Engineer: The target is a DUF5615 domain-containing protein from Lewinellaceae: MKFLVDTQLPFKLAVALRRMGFEASHTTDYKNGHLLDDEKIREIAIENQQVIITKDADFFNAYILFGAPPKVLYLTFGNISNKALLTYFQDHFEAIYDLFDADSEIIELSRAGYADRTLST

The starting binder is a nanobody, numbered sequentially along its chain: EVQLVESGGGLVQAGGSLRLSCAASGSISSLSAQRWYRQAPGKQRELVASINARGIPKYVDSVKGRFTISRDNAENTLYLQMNSLKPEDTAVYYCWDFRLPKGAVEYWGQGTQVTVSS

Backbone model:
Amino acid sequence: MKFLVDTQLPFKLAVALRRMGFEASHTTDYKNGHLLDDEKIREIAIENQQVIITKDADFFNAYILFGAPPKVLYLTFGNISNKALLTYFQDHFEAIYDLFDADSEIIELSRAGYADRTLST
Amino acid sequence: EVQLVESGGGLVQAGGSLRLSCAASGSISSLSAQRWYRQAPGKQRELVASINARGIPKYVDSVKGRFTISRDNAENTLYLQMNSLKPEDTAVYYCWDFRLPKGAVEYWGQGTQVTVSS
């Protein structure tokens, strides 16, 4: 399972996920990646079978309109330091990975914890 | 602002058919995803069928092969054709509509009662 960290999130998050043993890239790993719009980022994630990690509501809204693919990890922390963000991922990402591996399509991360927002039958 | 009005509910014998309609009015954008939900007495509201912005339908297992979701974009109307109705399909059926702009707005209809007698 592969992950794509959106431009608005720190590159260090993709590095941290790799250090934890997960396959992760950042949008800046692609040619002109800092200029990619949300539609292009979704297309890349679909082509490469990546879960998008983002704080941008546009990816959540696209999930509601179109469904997966792509799967989305949607962050609603608001302002958070890079240290706190990385610590949260170090502490919780394995559980989040397991939810996506069990066919969850969209997970919301907030200060209250994480919630599976997948459209379930 | 979008307003949703359901119609087509009623009383029907088991094995019968009903067609639910949901008319959307007001300020309507070009992109939407739409769903039918239902709520039986004493139960939580559950998804029945969805149609995404590309027109791709999905169904819960309990209604597959019996129910068909469709829409008429020219009339801004969502449909649920319900065939081979069972007493377990008895519920209030709700139309749901999700539209942009950014900030995500979901709309609910008032509901229409479907009662299936054995």
């Amino acid at each position: 399972m592969k992950f794509l960290v959106d431009t608005q999130l720190p590159f260090k998050l993709a590095v941290a996920l790799r250090r934890m043993g997960f396959e992760a890239s950042h949008t800046t790993d692609y040619k002109n990646g800092h200029l990619l719009d949300d539609e292009k980022i979704r297309e890349i994630a679909i082509e490469n079978q990546q879960v998008i990690i983002t704080k941008d509501a546009d990816f959540f809204n696209a999930y509601i309109l179109f469904g997966a693919p792509p799967k989305v990890l949607y962050l609603t922390f608001g302002n958070i330091s890079n240290k706190a963000l990385l610590t949260y991922f170090q502490d919780h990402f394995e559980a989040i990975y397991d939810l996506f591996d069990a066919d969850s399509e969209i997970i919301e991360l907030s200060r209250a914890g994480y919630a599976d927002r997948t459209l379930s039958t | 602002e979008v307003q949703l009005v359901e119609s087509g509910g009623g009383l029907v014998q088991a094995g019968g058919s009903l067609r639910l309609s949901c008319a959307a009015s007001g300020s309507i954008s070009s992109l939407s995803a739409q769903r039918w939900y239902r709520q039986a007495p004493g139960k939580q509201r559950e998804l029945v069928a969805s149609i995404n912005a590309r027109g791709i339908p999905k169904y819960v297992d309990s209604v597959k092969g019996r129910f068909t979701i469709s829409r008429d974009n020219a009339e801004n109307t969502l449909y649920l054709q319900m065939n081979s109705l069972k007493p377990e399909d008895t519920a209030v059926y709700y139309c749901w509509d999700f539209r942009l702009p950014k900030g995500a707005v979901e709309y609910w209809g008032q509901g229409t009662q479907v009662t299936v007698s054995s």

Analyst: All structures and binding effects discussed here are predictions, and none has been measured.

Engineer: The first mutant makes S32D, R54I and A104L in the binder. What happens?

Analyst: S32 in CDR1 grazes target L65, and A104 in CDR3 grazes target N61. R54 in CDR2 packs against target F66 and hydrogen-bonds to its backbone. The modelled interface deteriorates sharply, leaving no reliable pose. Placing a charge beside the greasy L65 may be costly, but the three edits cannot be separated.

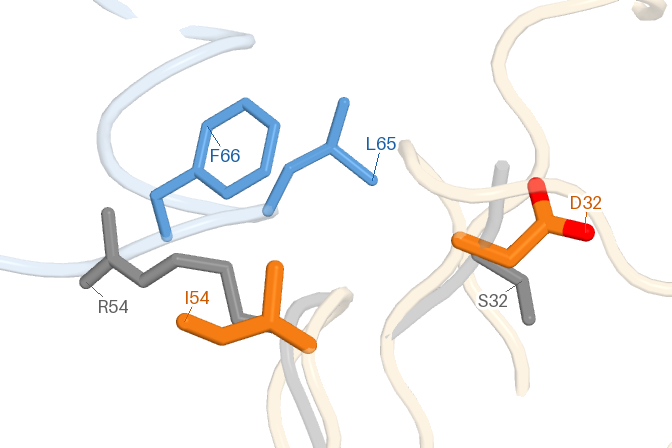
Binder edits R54I and S32D near target L65 and F66, overlaid on the earlier pose, with old side chains gray, new ones orange and target residues blue. Each close-up shows one of several predicted models, with close polar atoms joined by dashes; the discussion ignores those that don't recur across predictions.

Engineer: What about R54T alone, replacing that arginine at target F66?

Analyst: Computed binding holds steady. T54 still packs against F66, though the hydrogen bond disappears and binder N52 loses its own packing there. Arginine's length and charge appear dispensable.

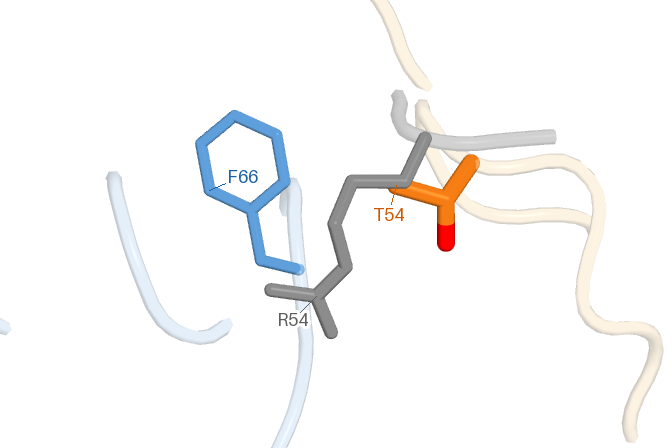
Binder edit R54T beside target F66.

Engineer: And N52Q, also in CDR2?

Analyst: N52 lies against target F66 and hydrogen-bonds to its backbone. Computed binding goes down steeply, and no convincing pose emerges. Glutamine offers the same amide on a longer side chain, so this spot probably has little room for extra reach.

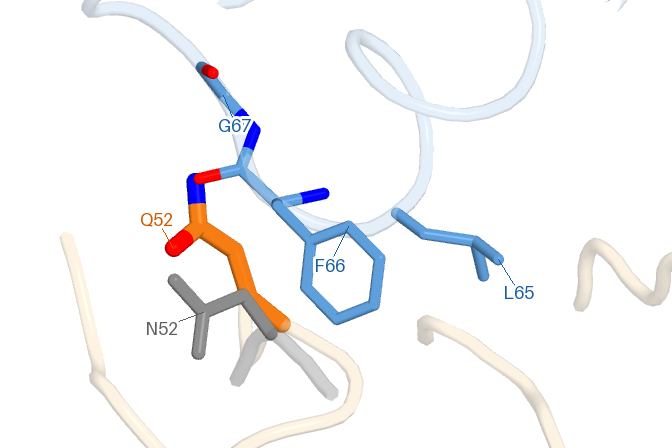
Binder edit N52Q with target L65, F66 and G67.

Engineer: How does S32W fare together with R35Q?

Analyst: Both sit in CDR1, S32 brushing target L65 and R35 resting against target L119. The modelled interface deteriorates severely, with no dependable placement. Tryptophan may crowd the loop, or the arginine's contact may be missed. The starting sequence remains the best design so far.

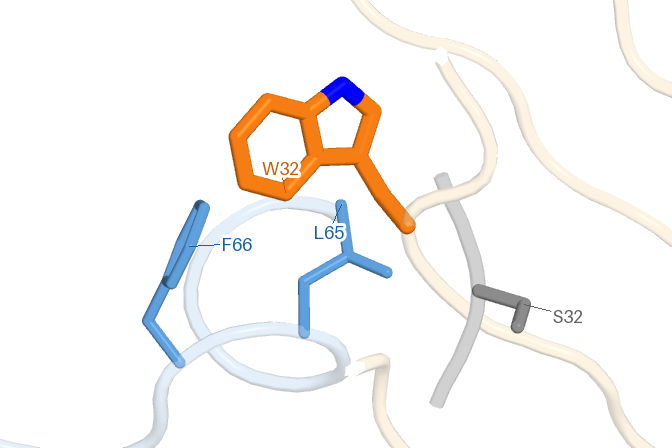
Binder edit S32W near target L65 and F66.

Engineer: Suppose CDR3 takes F98Y and A104P.

Analyst: F98 packs against target N61, I64 and L65, while A104 only skims N61. Computed binding is essentially unchanged. Y98 keeps the packing on I64 and L65 and hydrogen-bonds to N61, and P104 still just skims it. Tyrosine seems to fit, but the new bond brings no net gain in this pairing.

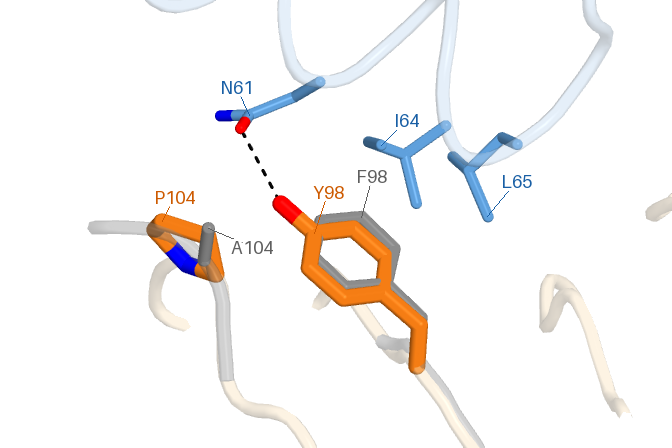
Binder edits F98Y and A104P with target N61, I64 and L65.

Engineer: What if F98Y is paired with V105S instead?

Analyst: F98 has those same contacts, and V105 in CDR3 has no lasting contact with the target. The modelled interface again stays level. Y98 bonds to target N61 and packs as before, while S105 stays out of contact. This supports tyrosine as a tolerated replacement, though neither pair is kept.

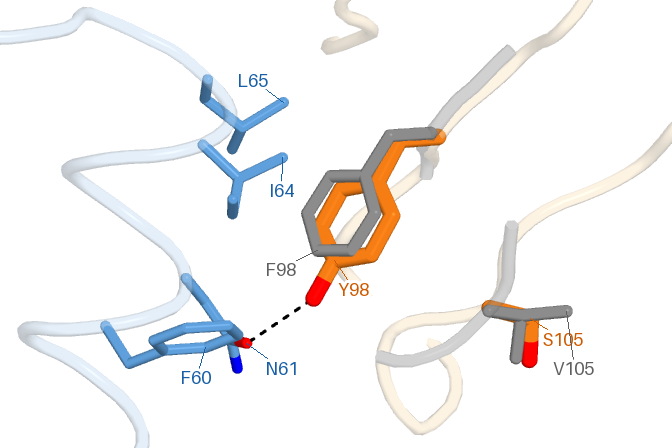
Binder edits F98Y and V105S with target F60, N61, I64 and L65.

Engineer: What do Q34M and N52T do?

Analyst: Q34 in CDR1 makes no steady target contact, and N52 has its packing and backbone bond at target F66. The modelled interface improves, making this the best design so far. T52 packs against F66 without that bond, and M34 stays off the target. Binder R35 loses its packing on target L119, and binder F98 its packing on target L65. Compact threonine may suit a spot where glutamine seems too long, or methionine may help the nanobody internally. The contacts don't explain the gain, and both edits carry forward.

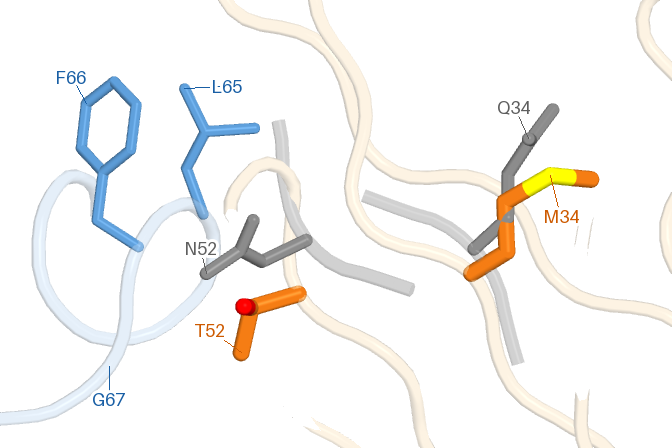
Binder edits N52T and Q34M with target L65, F66 and G67.

Engineer: On that background, what about F98V?

Analyst: F98 now packs against target N61 and I64. Computed binding goes down heavily, and the pose becomes uncertain. Valine is hydrophobic too, but probably too small to fill the space the ring covers.

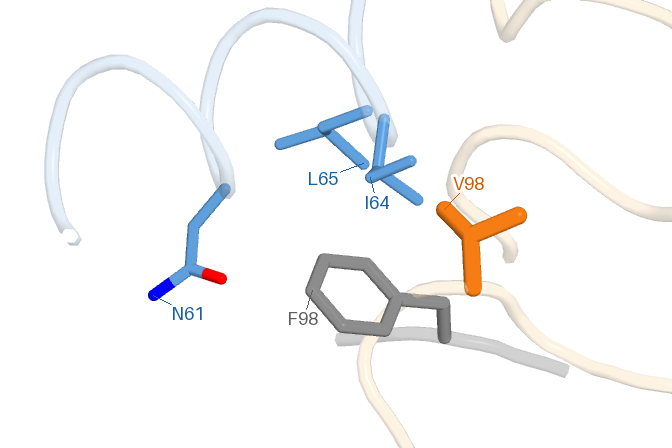
Binder edit F98V overlaid on the earlier pose, with target N61, I64 and L65.

Engineer: And R54Y?

Analyst: In the best design so far, R54 packs against target F66 and hydrogen-bonds to the backbone of target P69. Computed binding hardly moves. Y54 retains the packing and loses the bond. As with threonine, contact with F66 seems sufficient. Arginine stays.

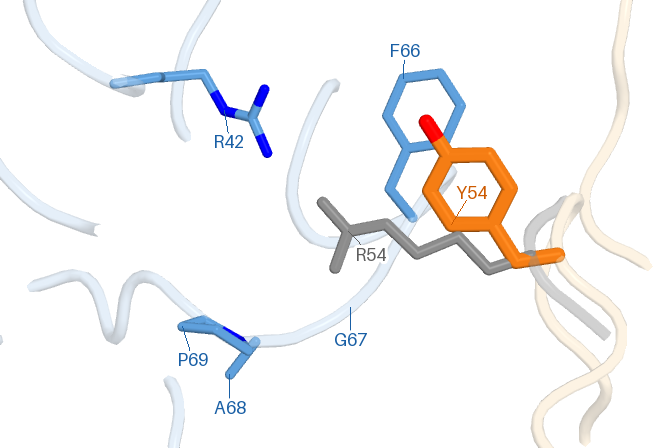
Binder edit R54Y with target R42, F66, G67, A68 and P69.

Engineer: Take R54K, F98Y and L100I together.

Analyst: R54 contacts target F66 and P69, F98 contacts target N61 and I64, and L100 in CDR3 packs against target N61 and L65. The modelled interface deteriorates drastically, and no trustworthy pose remains. Position 54 and Y98 have shown tolerance, so suspicion falls on isoleucine, which branches closer to the backbone than leucine. Its effect isn't isolated, however.

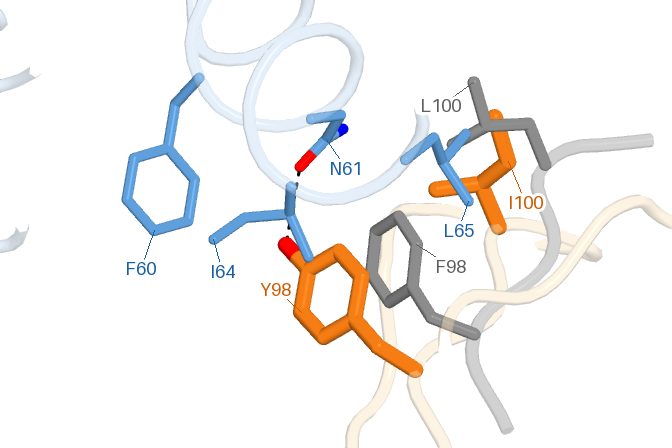
Binder edits F98Y and L100I with target F60, N61, I64 and L65.

Engineer: How about F98L, L100R and A104L?

Analyst: All three positions meet target N61, A104 only faintly. F98 also covers target I64, and L100 covers target L65. Computed binding goes down by a wide margin, with no settled pose. Losing the ring and bringing a charge to L65 are both plausible causes.

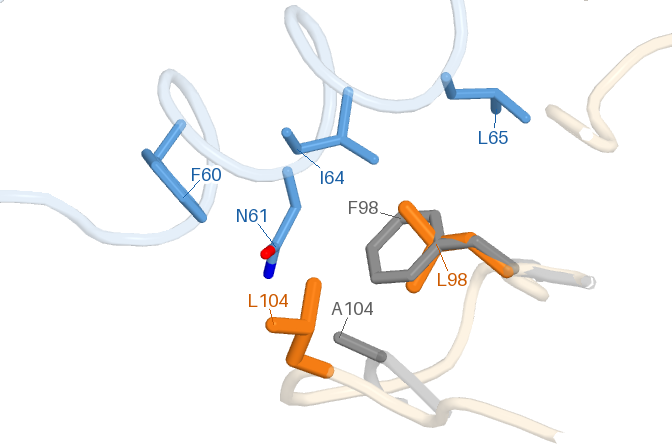
Binder edits A104L and F98L overlaid on the earlier pose, with target F60, N61, I64 and L65.

Engineer: And F98Q with L100R, replacing the same two contacts on the target's helix?

Analyst: The modelled interface deteriorates greatly here too, and the binder cannot be placed reliably. Both replacements are flexible and polar, probably a poor cover for target I64 and L65, though their separate costs are unknown.

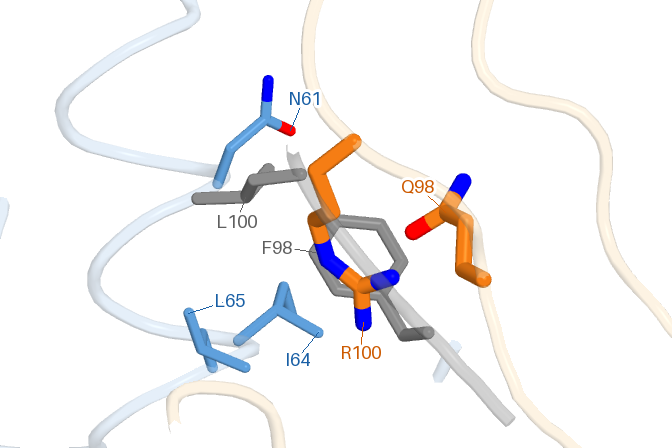
Binder edits L100R and F98Q overlaid on the earlier pose, with target N61, I64 and L65.

Engineer: What comes of R35E, I56T and W96Y?

Analyst: Each makes only light contact: R35 with target I64 and T121, I56 in CDR2 with target F66, and W96 in CDR3 with target I64. Computed binding goes down sharply, without a credible pose. Such faint contacts don't explain that. The charge reversal or the smaller ring might disturb the nanobody's own packing.

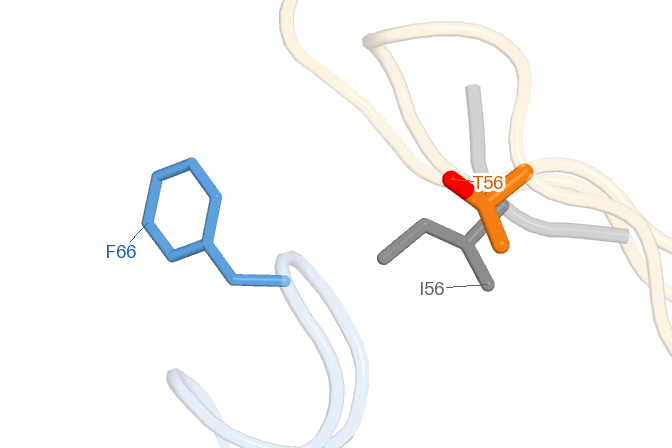
Binder edit I56T overlaid on the earlier pose, beside target F66.

Engineer: Consider S32T, R35V and A104P.

Analyst: S32 brushes target L65, R35 brushes target I64 and T121, and A104 brushes target N61. The modelled interface deteriorates severely and yields no firm pose. Proline has been tolerated before, which points tentatively to the CDR1 edits. Every mutant so far that alters S32 or R35 does poorly, but always with other edits present.

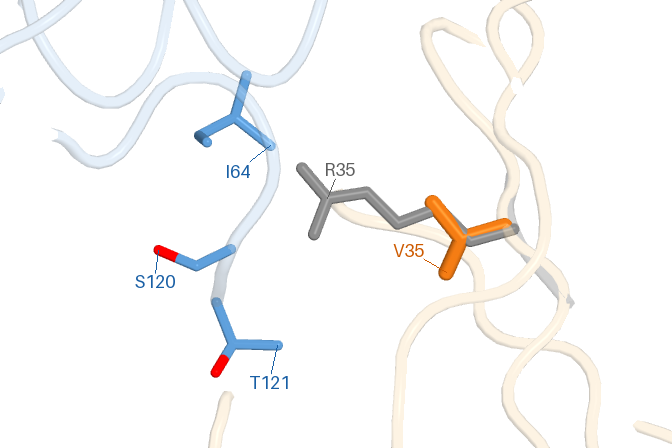
Binder edit R35V overlaid on the earlier pose, with target I64, S120 and T121.

Engineer: What about I56V and L100Y?

Analyst: I56 lightly touches target F66, and L100 packs against target N61 and L65. Computed binding goes down, though a pose survives. V56 loses steady contact. Y100 keeps the leucine's partners and also packs against and hydrogen-bonds to target D58. Extra contacts need not mean a better fit: partly burying an aspartate may carry a cost, or the trimmed I56 may be responsible.

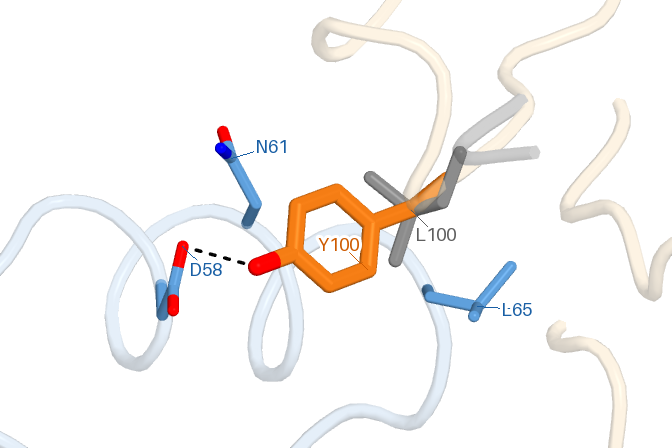
Binder edit L100Y with target D58, N61 and L65.

Engineer: And S32K by itself, at the serine that grazes target L65?

Analyst: The modelled interface deteriorates drastically, with no reliable pose. Here position 32 alone is responsible. Aspartate, tryptophan and threonine also appear only in poorly scoring mutants, so the small serine may be needed for close clearance or for the loop's shape.

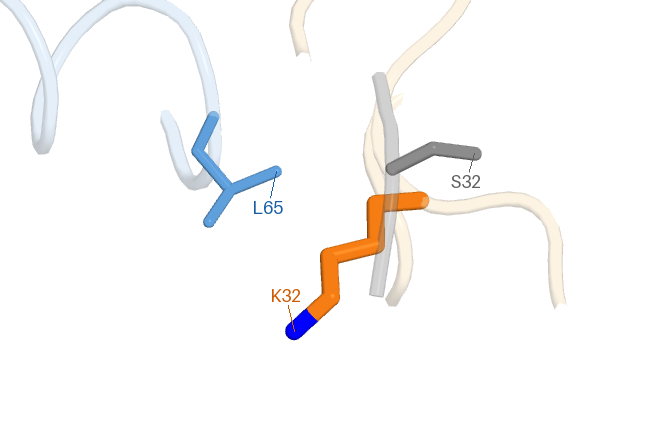
Binder edit S32K overlaid on the earlier pose, beside target L65.

Engineer: What does A104P do by itself?

Analyst: A104 makes only glancing contact with target N61. Computed binding goes up, and this becomes the best design so far, keeping Q34M and N52T. P104 now packs against N61. Its ring adds surface and may stiffen CDR3. The benefit seems to depend on context, since the earlier mutants containing it show no gain.

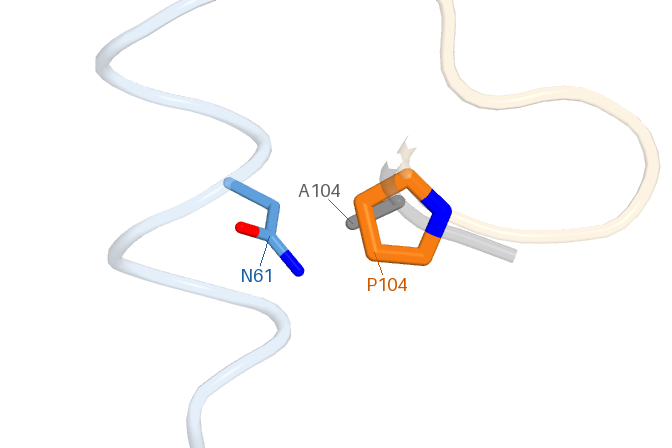
Binder edit A104P beside target N61.

Engineer: Then add P57K, F98Y and P101G to that design.

Analyst: Neither P57 in CDR2 nor P101 in CDR3 touches the target steadily, and F98 packs against target N61 and I64. The modelled interface improves, and all three edits are kept. Y98 hydrogen-bonds to N61 and packs against I64 and target L65. K57 and G101 stay out of contact, while binder R54 gains hydrogen bonds to the backbone of target F66 and G67. Removing two prolines may let the loops settle more closely. Tyrosine brings no gain in earlier mutants, so no single edit earns the credit.

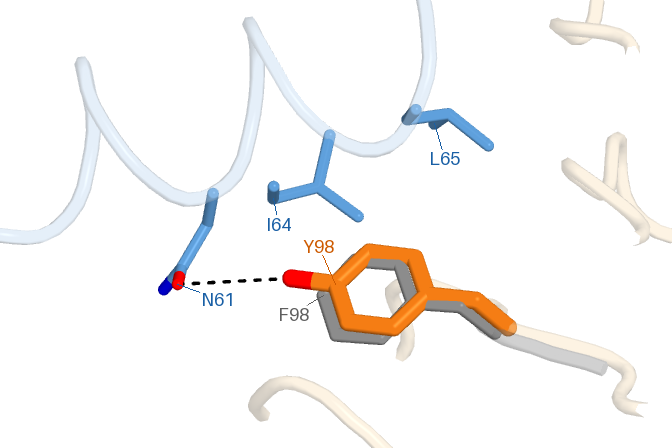
Binder edit F98Y with target N61, I64 and L65.

Engineer: Which design is best overall?

Analyst: That one, carrying Q34M, N52T, P57K, F98Y, P101G and A104P. Its computed binding is far above the start's, and its interface is confidently predicted. Its sequence is: EVQLVESGGGLVQAGGSLRLSCAASGSISSLSAMRWYRQAPGKQRELVASITARGIKKYVDSVKGRFTISRDNAENTLYLQMNSLKPEDTAVYYCWDYRLGKGPVEYWGQGTQVTVSS

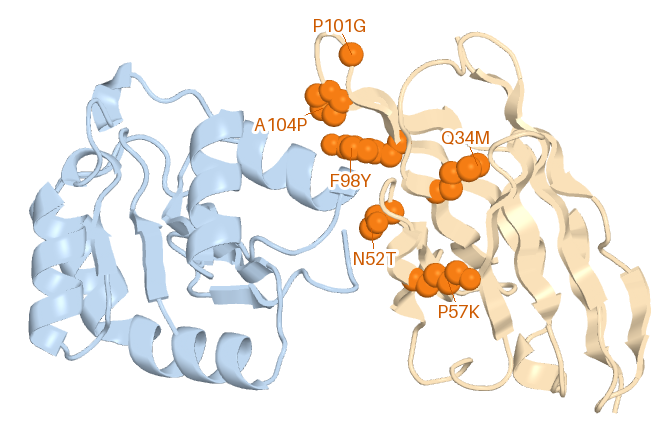
The whole final complex, with the target pale blue, the binder pale orange and side chains that differ from the start as orange spheres.

Engineer: So what does this target want from a binder?

Analyst: The predictions favor close cover of the target's helical N61, I64, L65 and F66, plus hydrogen bonds to nearby backbone. In CDR3, they favor an aromatic ring at binder position 98, leucine at 100 and proline at 104, all meeting target N61.

Binder L31, A33, T52, A53 and R54 cover target L65 and F66. A53 bonds backbone to backbone with L65, and in the final model T52 bonds to F66's backbone. Position 52 appears to need a short side chain, while 54 accepts threonine or tyrosine as well as arginine. Elsewhere, binder R35 bonds to the backbone of target T121, framework L47 and CDR2's K58 pack against target L119, and K58 forms a salt bridge with target E105.

The predictions argue most directly against glutamine at binder position 52, valine at 98 and lysine at 32. Less certainly, because the evidence comes from combined edits, they favor keeping S32, R35 and L100, and avoiding charged or flexible polar replacements over target I64 and L65.